# Side-chain swaps in a minibinder against a Rieske domain protein

The starting design was a helical minibinder of 71 residues, modelled against a Rieske domain-containing protein from Actinomycetota. Its first and third helices lay across an acidic patch of target strands and loops. All structures and binding effects described here were computed, not measured.

Target sequence, possibly one domain of the protein: MSEWVKVADAGDVAEGEINSYTVGTRMVAVANVDGDLQAFDDTCTHQGCSLSEGDLDGTIVECPCHGGRYDVMTGEVVGGPPPEPVDVFDVVEEDGELRILTRDDD

Starting binder sequence: SMPKVMDVLRLMVRKSYEAIARGEFTEEVIKELVEEAERRFKEEGVDEEIARLWLKKLENYLKFQLRRAQQ

Predicted structure:
Amino acid sequence: MSEWVKVADAGDVAEGEINSYTVGTRMVAVANVDGDLQAFDDTCTHQGCSLSEGDLDGTIVECPCHGGRYDVMTGEVVGGPPPEPVDVFDVVEEDGELRILTRDDD
Amino acid sequence: SMPKVMDVLRLMVRKSYEAIARGEFTEEVIKELVEEAERRFKEEGVDEEIARLWLKKLENYLKFQLRRAQQ
């Protein structure tokens, strides 16, 4: 069952930044791209490094370990060694809160 | 509805990359891609509020890509 979970107050992720949050059993990265939030699995599919500790360049996040690159809106690999995309999540700022919609498995 | 949303978004993003590569990425292309995404969301039965959220995110994404390409 999906539900909206408050992970922070609104504004916690400034433009050009990435933070991560625990959402259920998953670590979820949230990037602020030109004022819009994009949420995706924080775990790089190559060897499990934290994407939120990497670099955000425009719409592309680069993993800090081996330079895997993902599109933050779609989760797709756009460069480097990762074998699979990361999952993406719905994210909103509403009523002063940063909220992420949980995902069911599958 | 997230898998259906992502299928549509990935298609629009791929088309935008192709247009950028050909030097044909413009405000008109952005409008066309957003309108196509809207039609596809309707065809797939994506909830109207979810569709509206993602259409706005897509539009902002594409405009940002255009600004970066114009540097």
């Amino acid at each position: 069952m999906s539900e909206w979970v408050k992970v922070a107050d609104a504004g916690d992720v400034a433009e050009g930044e990435i933070n991560s949050y625990t959402v259920g059993t998953r670590m979820v990265a949230v990037a602020n791209v030109d004022g819009d939030l994009q949420a995706f699995d924080d775990t790089c599919t190559h060897q499990g490094c934290s994407l939120s500790e990497g670099d955000l360049d425009g719409t592309i996040v680069e993993c800090p370990c081996h330079g895997g690159r993902y599109d933050v809106m779609t989760g797709e690999v756009v460069g480097g060694p990762p074998p699979e995309p990361v999952d993406v999540f719905d994210v909103v700022e509403e009523d002063g809160e940063l909220r992420i919609l949980t995902r069911d498995d599958d | 509805s997230m898998p259906k949303v992502m299928d549509v978004l990935r298609l629009m993003v791929r088309k935008s990359y192709e247009a950028i590569a050909r030097g044909e990425f413009t405000e008109e292309v952005i409008k066309e891609l957003v309108e196509e995404a809207e039609r596809r969301f309707k065809e797939e039965g994506v909830d109207e509020e979810i569709a509206r959220l993602w259409l706005k995110k897509l539009e902002n994404y594409l405009k940002f890509q255009l600004r970066r390409a114009q540097q």

Helix 3 supplied most of the interface. Binder Tyr61 rested on target Thr59, Asp71 and Met73 and hydrogen-bonded to that aspartate, while binder Phe64 covered target Val33, Asp34, Gly58 and Thr59. Binder Trp54, Lys57 and Asn60 hydrogen-bonded to the target's Asp90, Leu37 backbone and Asp36, respectively, and binder Arg67 and Arg68 paired with target Asp34 and Asp57.

On helix 1, binder Met6 met target Val88, binder Arg10 and Val13 met target Thr74, and binder Tyr17 hydrogen-bonded to target Asp71. Binder Met2 lay against target Asp90.

Each mutant was made from, and compared with, the best design so far, called the baseline. Below, residues belong to the binder unless assigned to the target.

## 1. K57V

Upon the K57V swap in helix 3, the complex was predicted to form far less readily. Lys57 had hydrogen-bonded to the backbone of target Leu37, and the mutant found no reliable binding position. Valine is short, uncharged and poorly suited to helices, so it probably could not replace lysine against this acidic surface. The starting design remained the baseline.

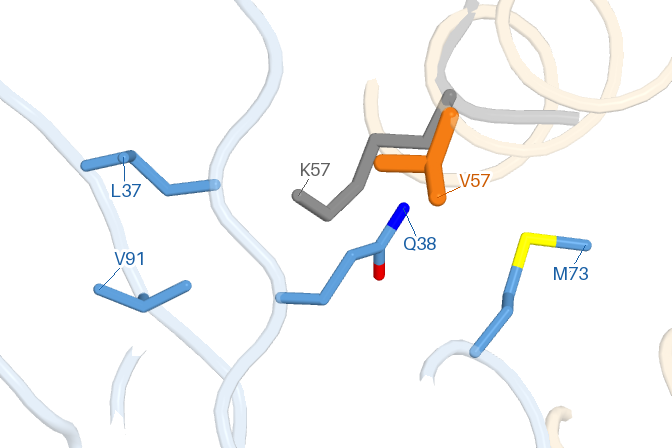
K57V overlaid on the baseline's pose near target Leu37, Gln38, Met73 and Val91, with the old side chain gray, the new one orange and target residues blue. The close-ups each come from a single predicted structure, whose polar contacts are dashed; the text goes by what most predictions agree on, which may be fewer bonds.

## 2. Q65H

Computationally, the binder carrying Q65H bound more favorably than the baseline. On helix 3, Gln65 had only grazed target Thr59, whereas histidine lay against it and formed a hydrogen bond, a plausible source of the gain. Elsewhere, Met2 reached target Val88 and Arg103, and Arg10 formed a salt bridge with target Glu76, although Val13 lost its packing and Tyr17 and Asn60 their hydrogen bonds. Q65H was carried forward.

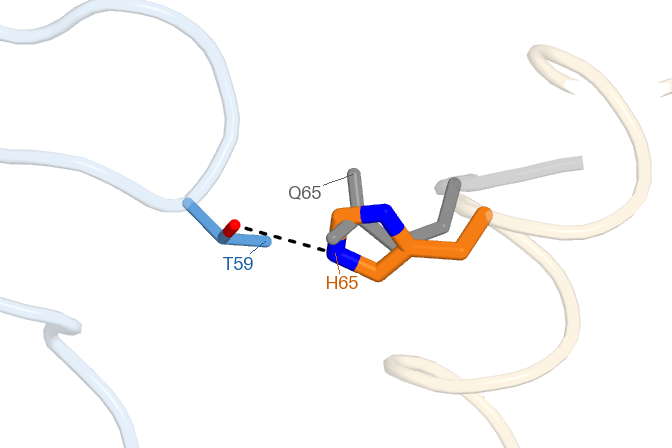
Q65H beside target Thr59.

## 3. M2L/L58K

The predicted consequence of M2L/L58K was a large loss in complex formation. Met2, in the N-terminal loop, had touched target Val88, Phe89, Asp90 and Arg103, while Leu58 on helix 3 had only skimmed target Met73. The mutant could not be placed with confidence. A charge at position 58 may have disturbed hydrophobic packing, but the two effects could not be separated, and neither swap was kept.

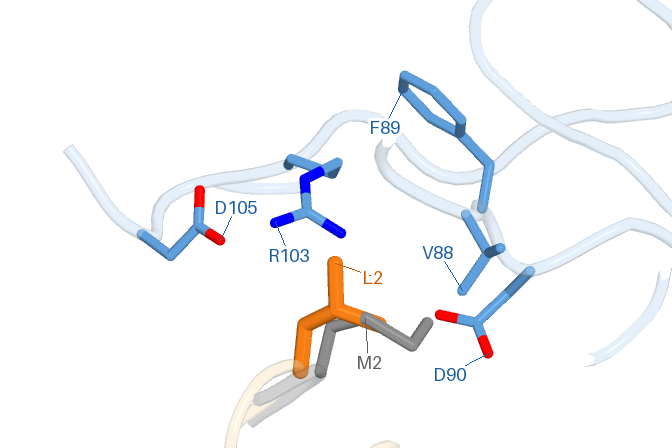
M2L overlaid on the baseline's pose near target Val88, Phe89, Asp90 and Arg103.

## 4. H65N

The H65N mutant was predicted to bind about as well as the baseline. Asparagine preserved the hydrogen bond to target Thr59 without the ring's packing, and several contacts elsewhere reverted to their starting arrangement. The hydrogen bond, which glutamine had not made, thus seemed more important than the ring. His65 stayed.

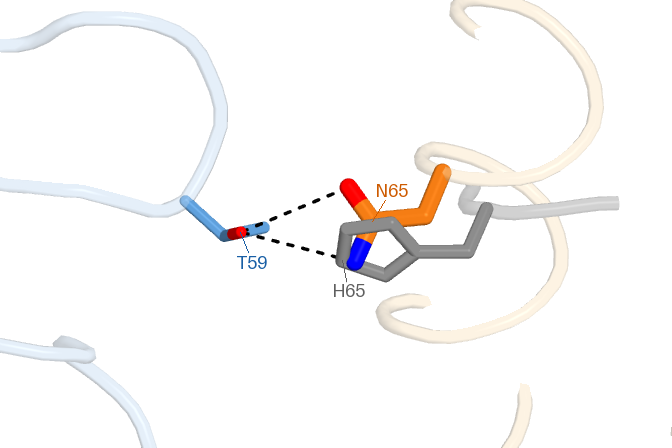
H65N beside target Thr59.

## 5. T26S

With T26S, the modelled complex formed about as readily as before. Position 26 lay in a binder loop, where neither threonine nor serine made lasting contact with the target. Removing a methyl group outside the interface apparently mattered little, and the baseline was unchanged.

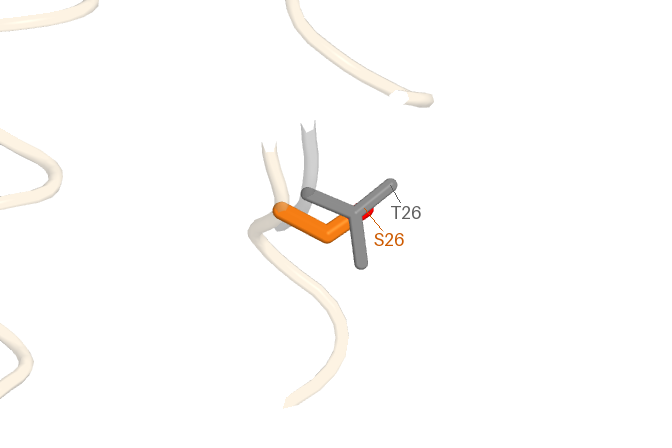
T26S, with no target residue close enough to be drawn.

## 6. Y61L

In the calculations, the binder carrying Y61L bound far less favorably than the baseline. Tyr61 had combined packing against target Thr59 and Met73 with a hydrogen bond to target Asp71. Leucine offers neither a flat ring nor a hydrogen-bond donor, which may explain why no dependable pose emerged. Tyrosine was retained.

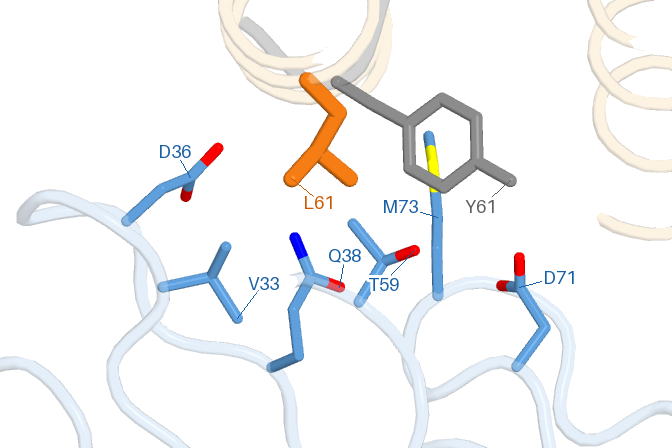
Y61L among target Val33, Asp36, Gln38, Thr59, Asp71 and Met73.

## 7. L58Q/R68Y

For L58Q/R68Y, the computed effect on complex formation was a large loss. Both helix 3 residues had made only glancing contact in the baseline, Leu58 with target Met73 and Arg68 with target Asp57 and Gly58. Those contacts did not explain why the mutant lacked a well-defined pose. Polar glutamine may have unsettled the binder's own packing, but neither swap was tested alone, and both were dropped.

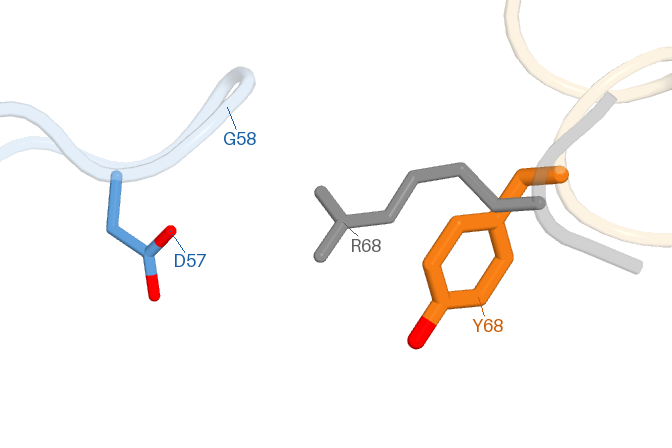
R68Y near target Asp57 and Gly58.

## 8. Y61H

The Y61H mutant was expected to bind the target worse. Histidine still touched target Thr59 and Met73 and hydrogen-bonded to target Asp71, but no longer packed against that aspartate. New helix 1 contacts did not make up the difference. The penalty was milder than with leucine, suggesting that a smaller polar ring did part of tyrosine's job. The swap was not kept.

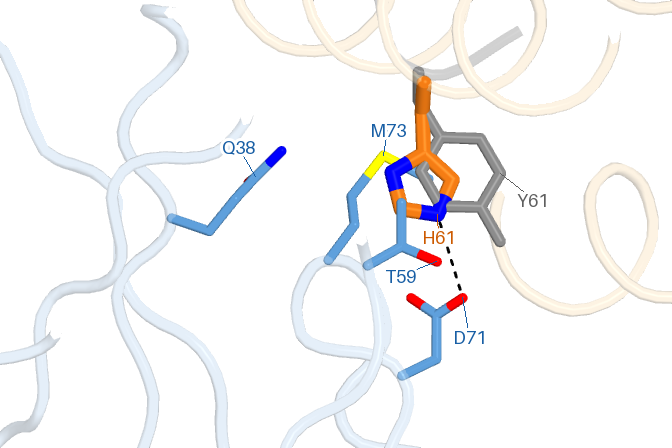
Y61H with target Gln38, Thr59, Asp71 and Met73.

## 9. M6Y/F64N

After M6Y/F64N, the complex was predicted to form far less readily. Met6 had rested on target Thr74 and Val88, and Phe64 had covered the patch around target Val33 and Gly58. The mutant had no convincing placement. Asparagine probably left that patch uncovered, and rigid tyrosine may have fitted poorly where methionine could flex, but either could have been responsible. The baseline stood.

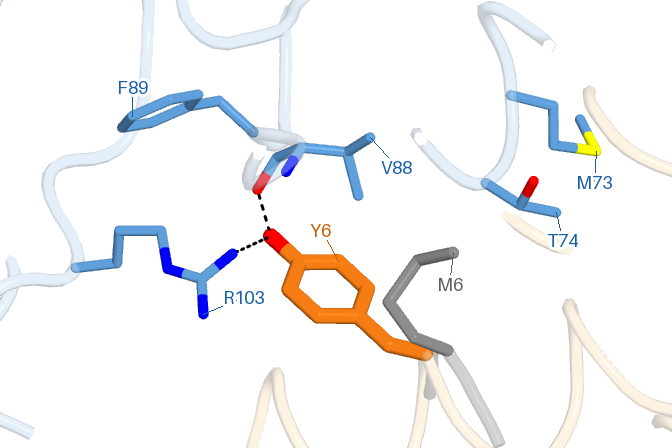
M6Y near target Met73, Thr74, Val88, Phe89 and Arg103.

## 10. I50L

Computationally, the binder carrying I50L compared unfavorably with the baseline. Ile50 on helix 3 had brushed target Trp4, Asp90 and Leu101. Leucine brushed only the aspartate, and Met2 lost its contact with target Arg103. Side-chain branching may have mattered here, although such light contacts explained the result only weakly. Isoleucine stayed.

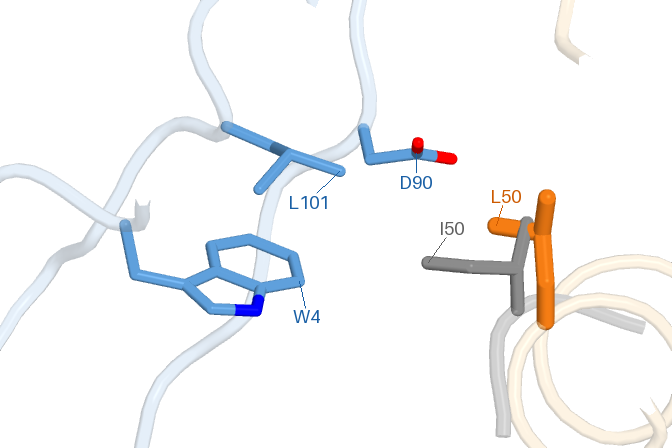
I50L near target Trp4, Asp90 and Leu101.

## 11. K57N/H65S

K57N/H65S brought a large predicted loss in complex formation. Lys57 had formed a salt bridge with target Asp36 and bonded to the target's Leu37 backbone, whereas asparagine bonded to target Gln38 and touched target Met73. Ser65 scarcely reached target Thr59. Gains on helix 1, including a salt bridge from Arg14 to target Glu76, did not compensate. Like K57V, this suggested a need for a long cationic residue at 57, though serine may have contributed. Both swaps were discarded.

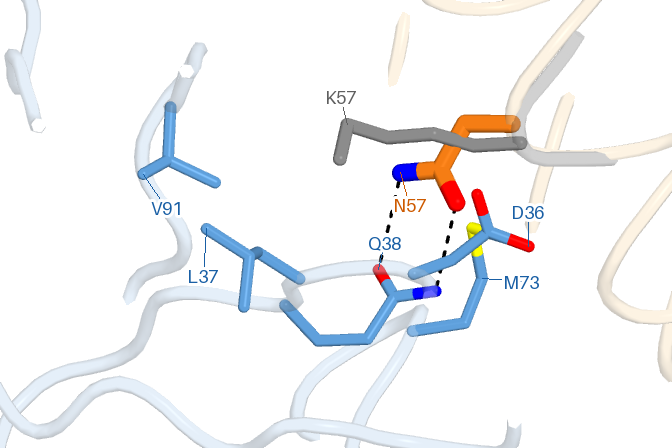
K57N among target Asp36, Leu37, Gln38, Met73 and Val91.

## 12. L58R

The L58R mutant was predicted to bind far worse. Leu58 had hardly touched target Met73, yet arginine alone left the binder without a reliable pose. Direct contacts did not account for this. Together with the mutants containing lysine or glutamine here, it suggested a nonpolar environment that tolerated polar groups poorly. Leucine was retained.

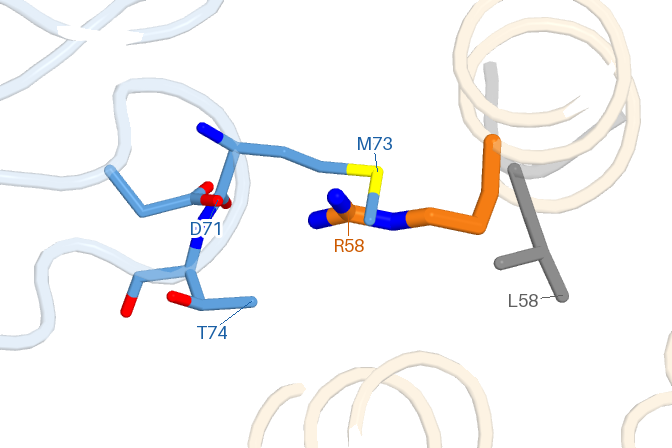
L58R overlaid on the baseline's pose near target Asp71, Met73 and Thr74.

## 13. Y17M/Y61R

Upon Y17M/Y61R, the modelled complex formed far less readily. Met17 gave up tyrosine's light contact with target Asp71. Arg61 formed a salt bridge with that aspartate and still touched target Thr59 and Met73, but His65 lost its hydrogen bond and Met2 lost some packing. Charge pairing apparently could not replace the ring at 61, although the share due to Y17M was unknown. Neither swap was kept.

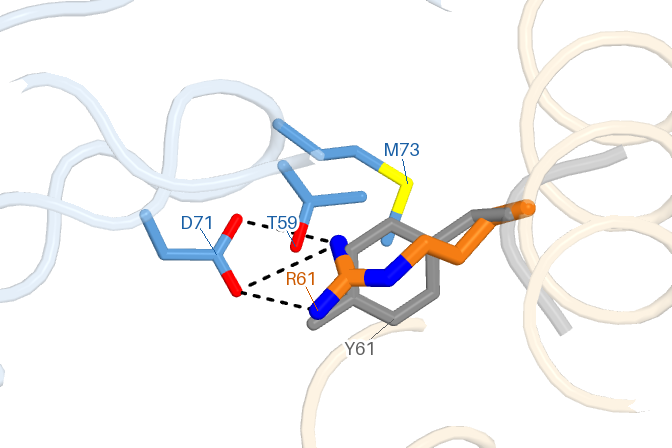
Y61R with target Thr59, Asp71 and Met73.

## 14. M2N

The binder carrying M2N was computed to bind more favorably than the baseline. Asparagine held none of methionine's contacts with target Val88, Phe89, Asp90 and Arg103. Instead, neighboring Ser1 made a backbone-to-backbone hydrogen bond with target Val88 and also bonded to target Asp90, while Val13 regained target Thr74. The smaller residue may have let the N-terminus settle against this target loop. M2N joined Q65H in the baseline.

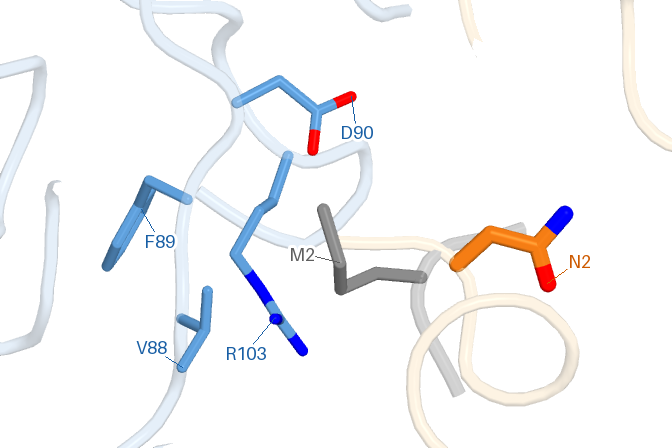
M2N near target Val88, Phe89, Asp90 and Arg103.

## 15. N2E/Y17R

The predicted consequence of N2E/Y17R was a gain in complex formation. Unlike Asn2, Glu2 lay against target Arg103 and formed a salt bridge with it. On helix 1, Arg17 formed a salt bridge with target Asp71, replacing the hydrogen bond that Tyr17 had made in this baseline. Both swaps complemented a target charge, so neither could be credited alone. Both were carried forward.

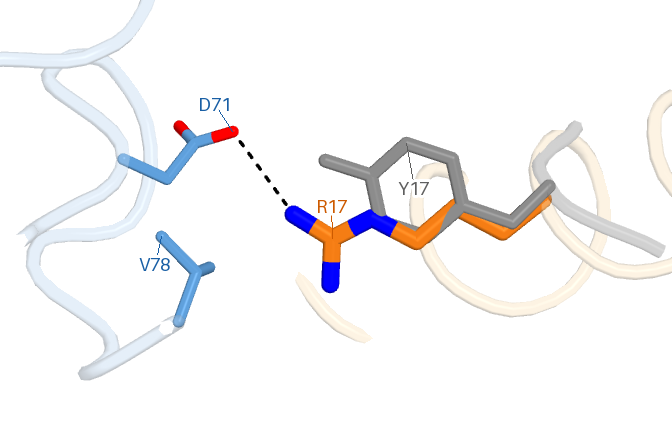
Y17R near target Asp71 and Val78.

## 16. R68L

The R68L mutant was expected to bind about as well as the baseline. Arg68 had formed a salt bridge with target Asp57, and leucine made no persistent contact. Near the end of helix 3, that bridge was probably exposed to water and worth little. Arg68 remained.

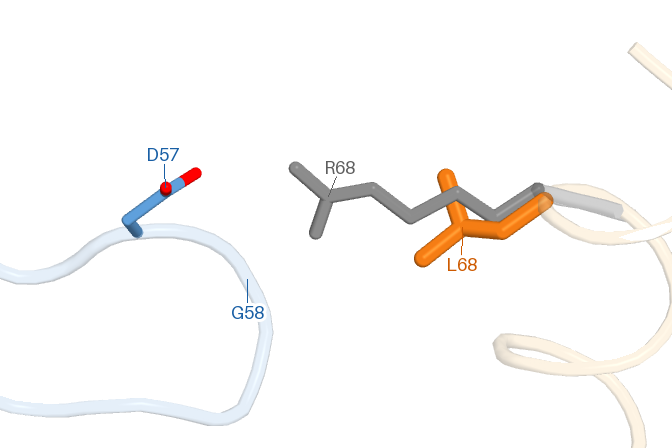
R68L near target Asp57 and Gly58.

## 17. L53F/L58W

With L53F/L58W, the complex was predicted to form far less readily. On helix 3, Leu53 had rested on target Val92, whereas phenylalanine lay on target Asp90. Trp58, like leucine, only skimmed target Met73. Ser1 lost its hydrogen bonds and Glu2 its salt bridge, suggesting that the added bulk displaced the N-terminus. The responsible swap was not isolated, and both were dropped.

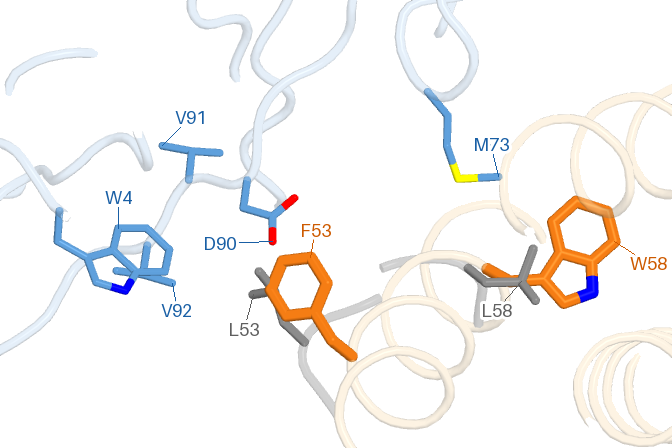
L53F/L58W with target Trp4, Met73, Asp90, Val91 and Val92.

## 18. L58F

Computationally, the binder carrying L58F bound comparably to the baseline. Phenylalanine made fuller contact with target Met73 than leucine had, while Glu2 lost its salt bridge with target Arg103. These changes may have cancelled, or both may have been minor. Position 58 appeared to accept a somewhat larger nonpolar residue, but Leu58 stayed.

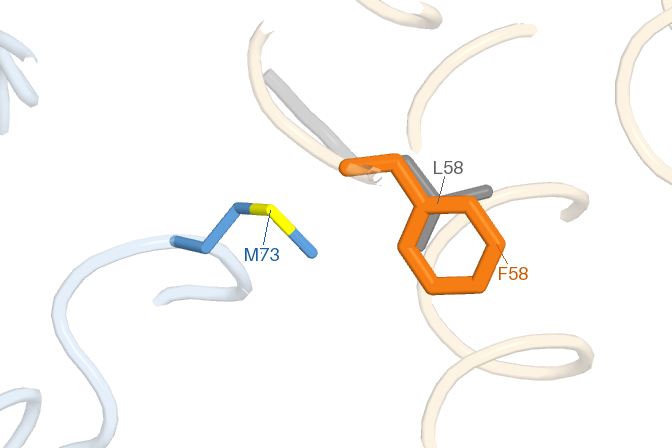
L58F beside target Met73.

## The resulting design

The best design was the mutant from section 15, which differed from the start by M2E/Y17R/Q65H. It was predicted to bind far better than the starting design, and its interface was modelled with confidence.

Final binder sequence: SEPKVMDVLRLMVRKSREAIARGEFTEEVIKELVEEAERRFKEEGVDEEIARLWLKKLENYLKFHLRRAQQ

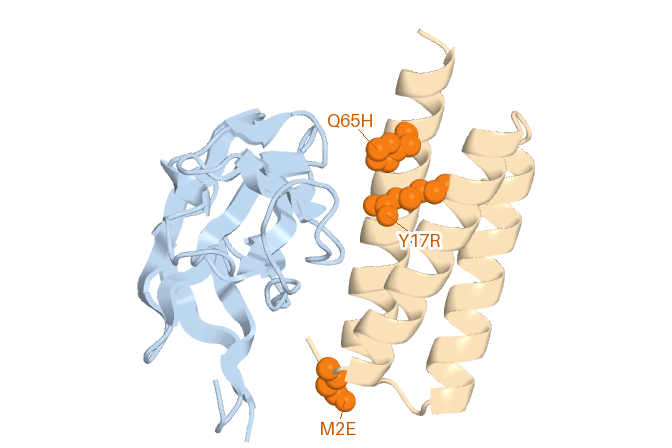
The whole final complex, with the target pale blue, the binder pale orange and the M2E/Y17R/Q65H side chains as orange spheres.

## What the target wants from a binder

The predictions favored an interface carried by helix 3. Position 61 did best with tyrosine, whose ring covered target Thr59 and Met73 while its hydroxyl could bond to target Asp71. Position 57 favored lysine, long and cationic enough to engage the target's Asp36 and nearby backbone. Position 65 favored histidine or asparagine bonded to target Thr59, position 58 nonpolar leucine or phenylalanine, and position 50 isoleucine over leucine. Met6, Arg10, Trp54 and Phe64 made contacts in both the first and final designs, though none was tested alone.

At the edges, the predictions favored an N-terminus able to bond to target Val88 and Asp90, and the combination of Glu2 and Arg17 facing target Arg103 and Asp71. They disfavored short neutral residues at 57, arginine and probably other polar residues at 58, loss of the aromatic ring at 61, and added bulk at 53 and 58 together. They also gave no reason to pursue every salt bridge, since the one at 68 was dispensable and the one at 61 did not rescue its mutant.